User: Which surface of the bacterial ribosomal silencing factor RsfS does this 94-residue minibinder cover?

Target: MSDRQTPRPRPPRPQSVEDLAKLCAAAALQKKAQDLIVLDVGQLAGYADYFIIATGRSTRQAQAIAENVARVCKKAGRPPMGEEGLREGRWALLDFGDVVVHVFYEPVRVFYDLESLWGDAPRLEFDPQELTAALPPEAESSPGAIVWDD

Starting binder: MVGPGLYLTKMALRILKSIATDPEVIELIDEALEKLKEFEEAVENGGNNLEEILEEIQEIVEEIKKKFPGVKLEIVESLLTVIQEFVEAEKAAQ

Structure prediction before any mutation:
């Protein structure tokens, strides 16, 4: 503490599926994801508890959002189990088991309207300040996008 | 771009297979999974039979739905609709 080099903080390890969903949402918002929703699909989907759907305004932003979600969750001890579409940035899927994250380039989200397939699912509401508190500020002591406590 | 829809559909079918007890349901699910593999290969190879393969998958799912109404196919049907929209968008772009 008294000294020159502080270890980089790590994202907190999620203790529940809801905490994992919040971590994913927070990581997406760090890259300025738009129109982020979290659907509680446990009653409807039968194999995941939450779907997260977010938007990038360009294919490169959608790619960056998805990559940051994967990176943040990996550093928190929850790497994705599966990934699809990240390179193209049009519809990126990250499968964490109980949480599935979808990051769309904006026109692709409008075209497929994926959230309407689960339109009856309750939405998990977040306070943006609570999401920010789940992650340390990303630019404090590292050239990377994310700064984490251990 | 159809990769995420295919990923979810395969996942949903494998979950249904894992809880199925009727051998005929298991066989039909395996047929659907094999046709999804054919669909994926056709996408990768630039095949123009995507609509035909998708129709075959939809027929298998409909057969399960008719014969075994206790099998919950709602998510699979929804995901096949997403894949159908991909096929239609590819045709419209020509």
């Amino acid at each position: 503490m008294s000294d020159r080099q502080t270890p980089r903080p790590r994202p907190p390890r999620p203790q529940s599926v809801e905490d994992l969903a919040k971590l994913c949402a927070a990581a997406a918002l760090q890259k300025k994801a738009q129109d982020l929703i979290v659907l509680d699909v446990g009653q409807l989907a039968g194999y995941a508890d939450y779907f997260i759907i977010a938007t990038g305004r360009s294919t490169r932003q959608a790619q960056a959002i998805a990559e940051n979600v994967a990176r943040v969750c990996k550093k928190a001890g929850r790497p994705p189990m599966g990934e699809e579409g990240l390179r193209e940035g049009r519809w990126a899927l990250l499968d964490f088991g109980d949480v599935v994250v979808h990051v769309f380039y904006e026109p692709v989200r409008v075209f497929y309207d994926l959230e309407s397939l689960w339109g009856d699912a309750p939405r998990l509401e977040f306070d943006p300040q609570e999401l920010t508190a789940a992650l340390p500020p990303e630019a404090e002591s590292s050239p990377g996008a994310i700064v984490w406590d251990d | 771009m159809v990769g995420p829809g295919l990923y979810l559909t395969k996942m949903a079918l494998r979950i249904l297979k894992s809880i199925a007890t009727d051998p005929e349901v298991i066989e039909l699910i395996d047929e659907a999974l094999e046709k999804l593999k054919e669909f994926e290969e056709a996408v990768e190879n630039g095949g123009n039979n995507l609509e035909e393969i998708l129709e075959e998958i939809q027929e298998i799912v409909e057969e399960i739905k008719k014969k075994f109404p206790g099998v919950k196919l709602e998510i699979v049907e929804s995901l096949l609709t997403v894949i159908q929209e991909f096929v239609e968008a590819e045709k419209a772009a020509q």

Model: It covers strands bearing Glu84, Trp91 and Leu93, together with nearby loops and helices carrying Tyr47, Tyr112 and Leu117. The binder meets them mainly through helices 1 and 4. All structures and binding effects here are computed, not measured.

User: Predict what the binder mutation L28K does to target engagement.

Model: Probably no change, so the start remains the baseline. Neither leucine nor lysine at this helix 2 position keeps a steady contact with RsfS.

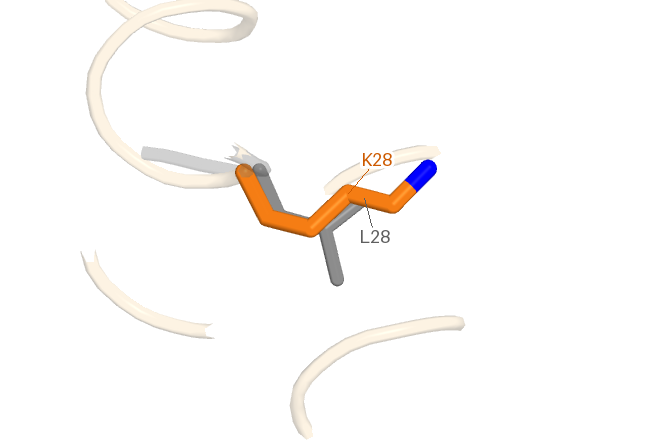
L28K, with the old side chain gray and the new orange; target residues, otherwise blue, are too distant to appear. Each close-up shows one of several predicted models, with close polar atoms joined by dashes; the description keeps to bonds found in a majority of the models.

User: Sort S78G: stronger binder, weaker binder, or no change?

Model: A much stronger predicted binder, and the new baseline. Serine in helix 4 rests against target Leu117, which glycine only grazes. Binder Leu79 now meets Leu117, while binder Leu8 gains target Trp91 and Leu114. Removing the side chain may let these hydrophobic surfaces settle closer.

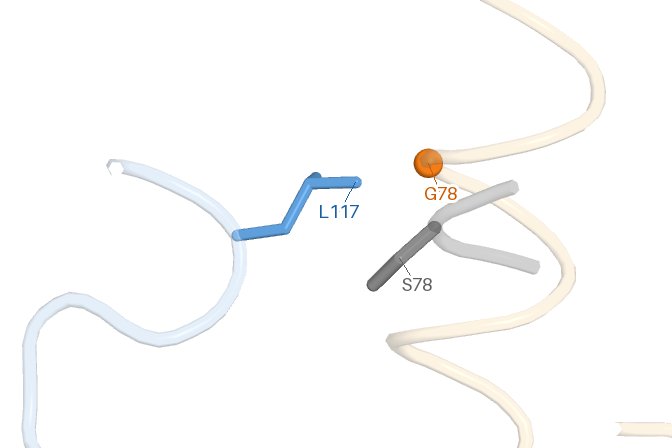
S78G beside target Leu117.

User: Would you expect G5L/L8D to help engagement?

Model: No, it should hinder it severely. Binder Gly5 skims target Trp91, and binder Leu8 nestles among target Trp91, Leu93, His102 and Leu114. The variant cannot be placed reliably. Burying aspartate's charge is plausibly costly, though crowding at position 5 could contribute.

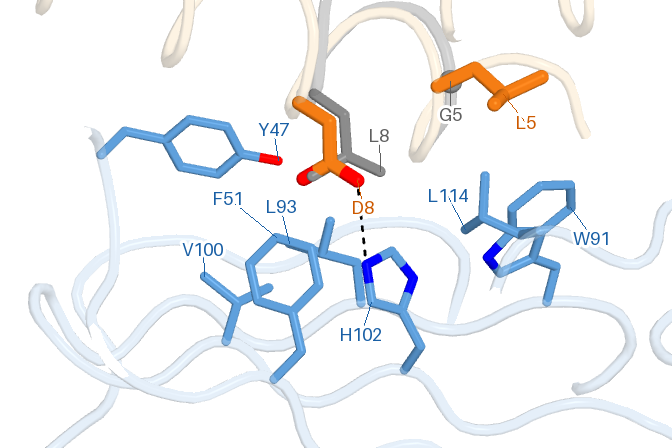
G5L/L8D with target Trp91, Leu93, His102 and Leu114.

User: Give a verdict on P4M/L79V: tighter, looser, or the same?

Model: Far looser, by prediction. Binder Pro4 lies against target Glu84, Trp91 and Leu93, and binder Leu79 against target Leu117. With no dependable bound arrangement for the variant, either substitution could be responsible.

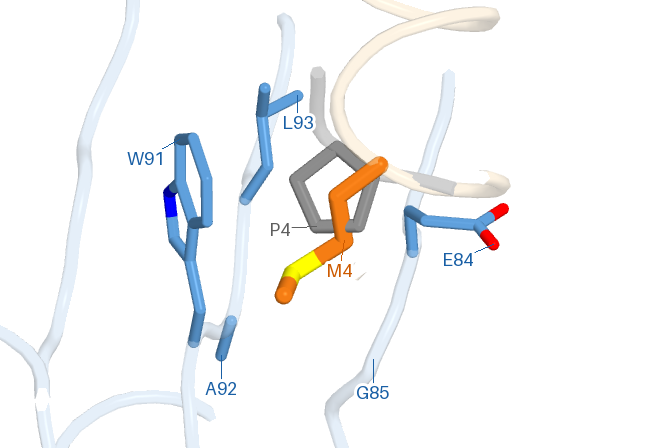
P4M near target Glu84, Trp91 and Leu93.

User: Is binding better after L8Y/L79I, or not?

Model: It is predicted to be much worse. Tyrosine trades leucine's contacts for target Phe51, and isoleucine scarcely reaches target Leu117. Binder Val82 loses target Trp91, although binder Met11 gains target Asp95. The larger ring, the altered branching or both may spoil the fit.

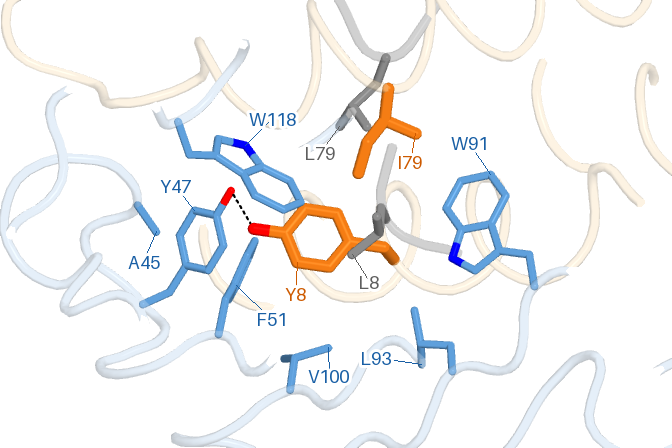
L8Y/L79I with target Phe51, Trp91 and Leu93.

User: What should I75Y/F86R do to engagement?

Model: Probably weaken it. Tyrosine keeps isoleucine's contacts with target Leu117 and Trp118 and adds Leu44 and Ala45, while arginine meets target Tyr112 more fully than phenylalanine. Binder Leu8 loses target Leu114, however, so gains at the edge may come at the centre's expense.

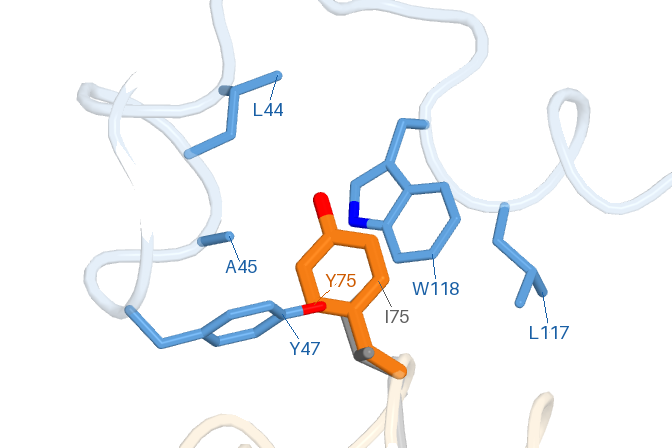
I75Y among target Leu44, Ala45, Leu117 and Trp118.

User: Where does P4I/E85R belong: stronger, weaker, or unchanged?

Model: Much weaker in the prediction, with no trustworthy placement. The pair replaces the proline lying on target Trp91 and a glutamate that just brushes target Phe111 and Tyr112. Losing proline's compact ring may matter, but this round does not isolate it.

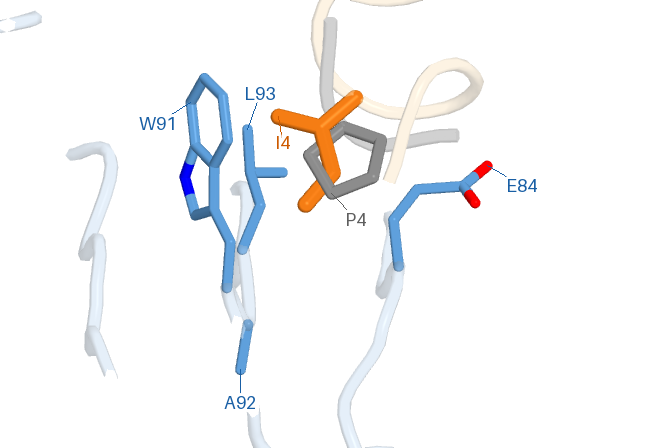
P4I near target Glu84, Trp91 and Leu93.

User: Should L79Q help the binder engage?

Model: No, it should hurt greatly, and no convincing complex emerges. This lone mutation puts a polar amide where leucine meets target Leu117, suggesting that the site needs a hydrophobic partner.

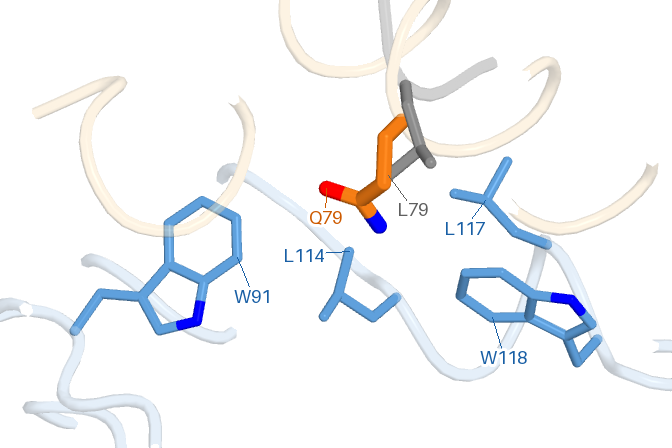
L79Q with target Trp91, Leu114, Leu117 and Trp118.

User: Tighter, looser, or the same with P4Y/M11W?

Model: Far looser, as modelled. Large aromatics replace the proline on the target's strands and the methionine against target Tyr47. Either might overfill its space, but the variant's position is too uncertain to tell.

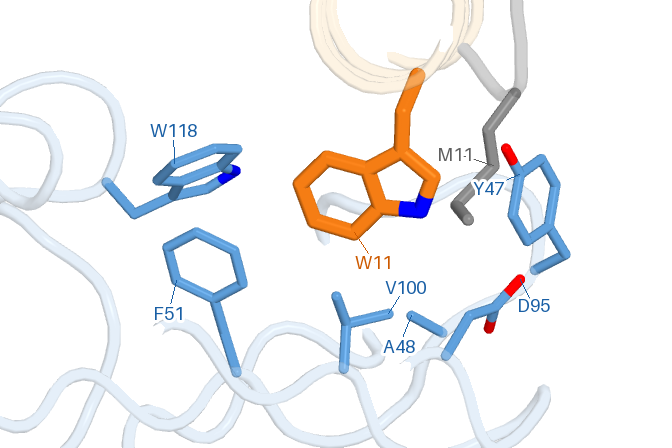
M11W near target Tyr47, Asp95 and Val100.

User: Does L8W/V82W improve binding?

Model: No, predicted binding is far worse. Binder Trp8 keeps target Leu93 and His102 but exchanges Trp91 and Leu114 for Phe51 and Trp118. Binder Trp82 adds target Leu114 and Leu117 to valine's partners, Trp91 and Tyr112. Despite this wider reach, the rings may be too bulky for close seating.

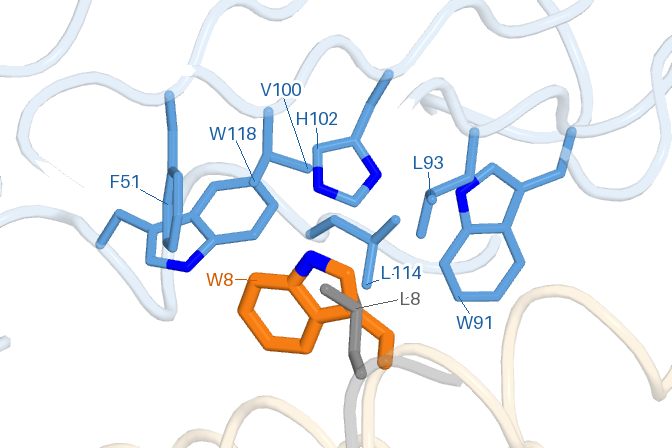
L8W among target Phe51, Leu93, His102 and Trp118.

User: Predict the consequence of P4Y/Y7H.

Model: Probably much weaker engagement, with no reliable binding geometry. Binder Tyr7 lies along target Gly82, Glu84 and Leu93 and hydrogen-bonds to Asp95. The shorter histidine might miss that bond, though binder Pro4 is also replaced.

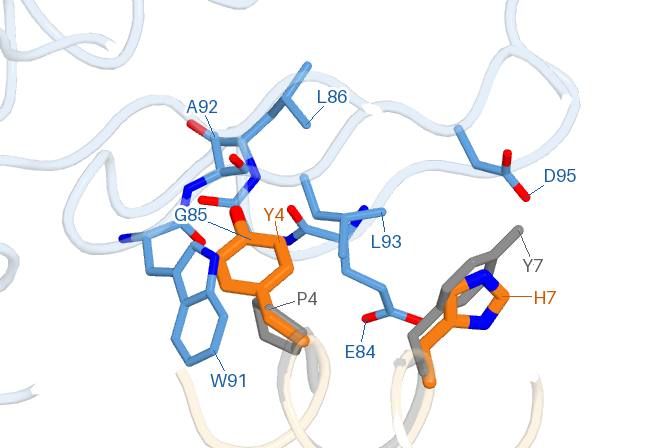
P4Y/Y7H laid onto the earlier design's pose, near target Glu84, Trp91, Leu93 and Asp95.

User: Classify M1S/I15Y: stronger, weaker, or no change?

Model: Stronger by prediction, and both carry forward. Binder Met1 only brushes target Glu88 in the baseline, whereas serine makes a backbone hydrogen bond to it. Tyrosine keeps isoleucine's contacts with target Gly46 and Tyr47, perhaps covering that loop more broadly. Either could supply the gain.

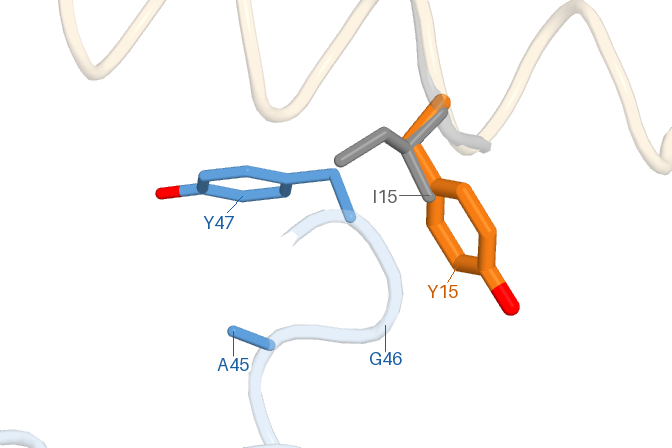
I15Y beside target Ala45, Gly46 and Tyr47.

User: Would you expect G3K/G70D to help?

Model: No, predicted engagement seems unaffected, so the baseline stays. Lysine leans on target Glu84, which glycine hardly reaches, while binder Leu8 loses target Trp91. Binder position 70 has no lasting target contact either way.

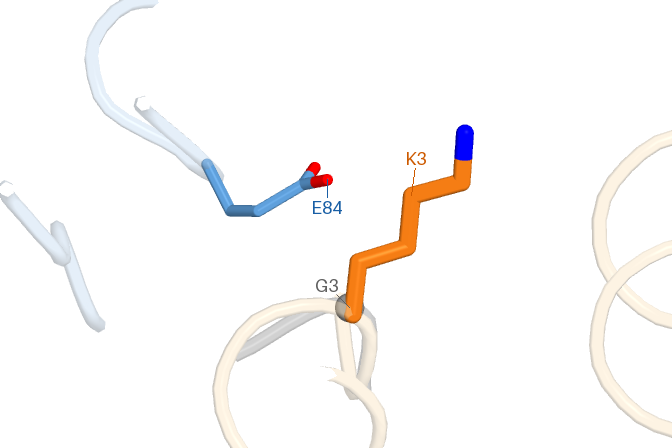
G3K beside target Glu84.

User: What is the verdict on S1N/P4I?

Model: Much looser computed binding. Position 1's backbone hydrogen bond moves from target Glu88 to Tyr112. Isoleucine retains proline's partners and adds target Ala92, but binder Tyr7 loses target Glu84, and binder Leu8 loses target Leu114. Helix 1 may sit less snugly.

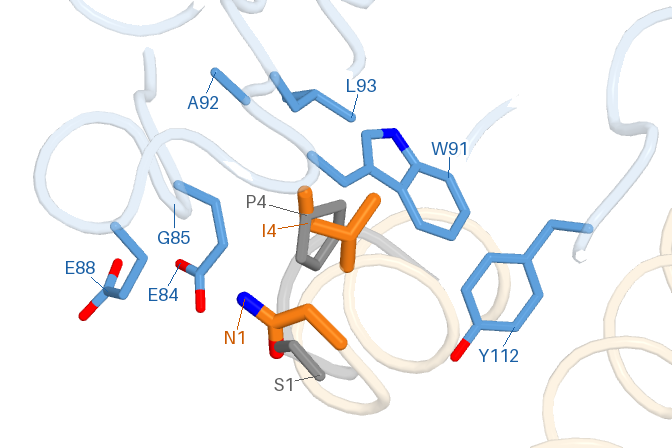
S1N/P4I with target Glu84, Glu88, Trp91, Ala92 and Tyr112.

User: Is binding better after E40R/V82I?

Model: Better, yes, in the prediction, and this becomes the baseline. Glutamate at binder position 40 has no steady partner on RsfS, whereas arginine forms a salt bridge with target Glu84. Isoleucine, one carbon larger than valine, keeps target Trp91 and Tyr112 and reaches Leu114. Binder Ala12 gains target Tyr47, while binder Leu8 loses target Trp91. Charge pairing and fuller packing could both contribute.

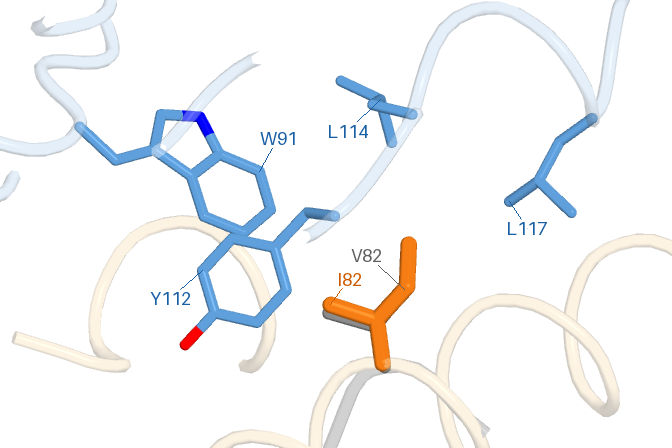
V82I among target Trp91, Tyr112, Leu114 and Leu117.

User: Predict how I75D/E85K affects engagement.

Model: Probably stronger engagement, and both are kept. Aspartate gives up isoleucine's contact with target Leu117 but hydrogen-bonds to Tyr47 and Trp118, whose aromatic side chains carry donor groups. Lysine lies against target Phe111 and Tyr112, as glutamate does in the baseline, and adds hydrogen bonds to their backbone. Binder Met11 also gains target Val100, and binder Phe86 gains target Tyr112. The new bonds plausibly help, though the mutations' shares are unknown.

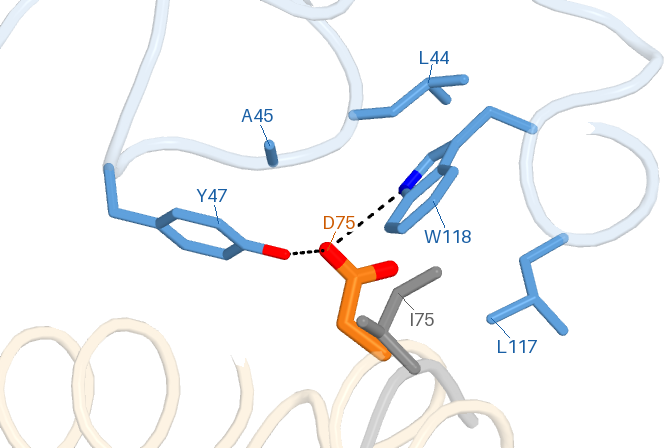
I75D with target Tyr47, Leu117 and Trp118.

User: Should S1W/F86E help?

Model: No, it is expected to hinder engagement. Tryptophan loses serine's backbone hydrogen bond to target Glu88. Glutamate still contacts target Tyr112 but lacks phenylalanine's aromatic face, and binder Lys85 loses its bond to that tyrosine's backbone. These losses may explain the decline.

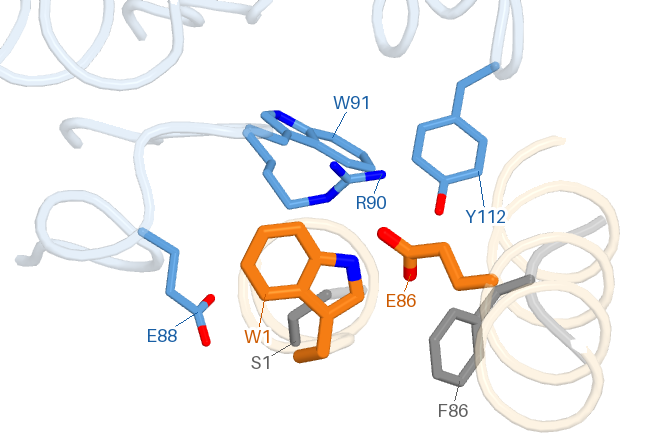
S1W/F86E with target Glu88, Arg90, Trp91 and Tyr112.

User: Which design ranks best overall?

Model: The one carrying M1S/I15Y/E40R/I75D/S78G/V82I/E85K. It is predicted to bind far better than the start, with a confidently modelled interface.

Final binder: SVGPGLYLTKMALRYLKSIATDPEVIELIDEALEKLKEFREAVENGGNNLEEILEEIQEIVEEIKKKFPGVKLEDVEGLLTIIQKFVEAEKAAQ

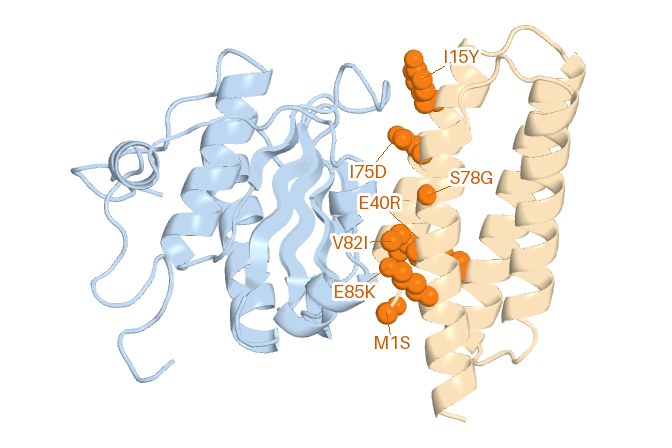
The final complex, with the target pale blue, the binder pale orange and side chains that differ from the start as orange spheres.

User: What does this target want from a binder?

Model: The predictions favor a closely fitted hydrophobic centre: binder Pro4, Leu8, Leu79 and Ile82 against target Trp91, Leu93, Leu114 and Leu117, with glycine leaving room at binder position 78. Binder Met11, Ala12 and Tyr15 cover target Tyr47.

Around that centre, they favor matched polar partners. Naming the binder first, these are Ser1 with Glu88 through a backbone bond, Tyr7 with Asp95, Arg40 with Glu84, Lys72 with the Leu44 backbone, Asp75 with Tyr47 and Trp118, and Lys85 with the Phe111 and Tyr112 backbone.

They disfavor polar glutamine at binder position 79. Replacing Pro4, putting charge or large rings at position 8, and swapping Phe86 for a charged residue also look unfavorable, although that evidence comes only from paired mutations.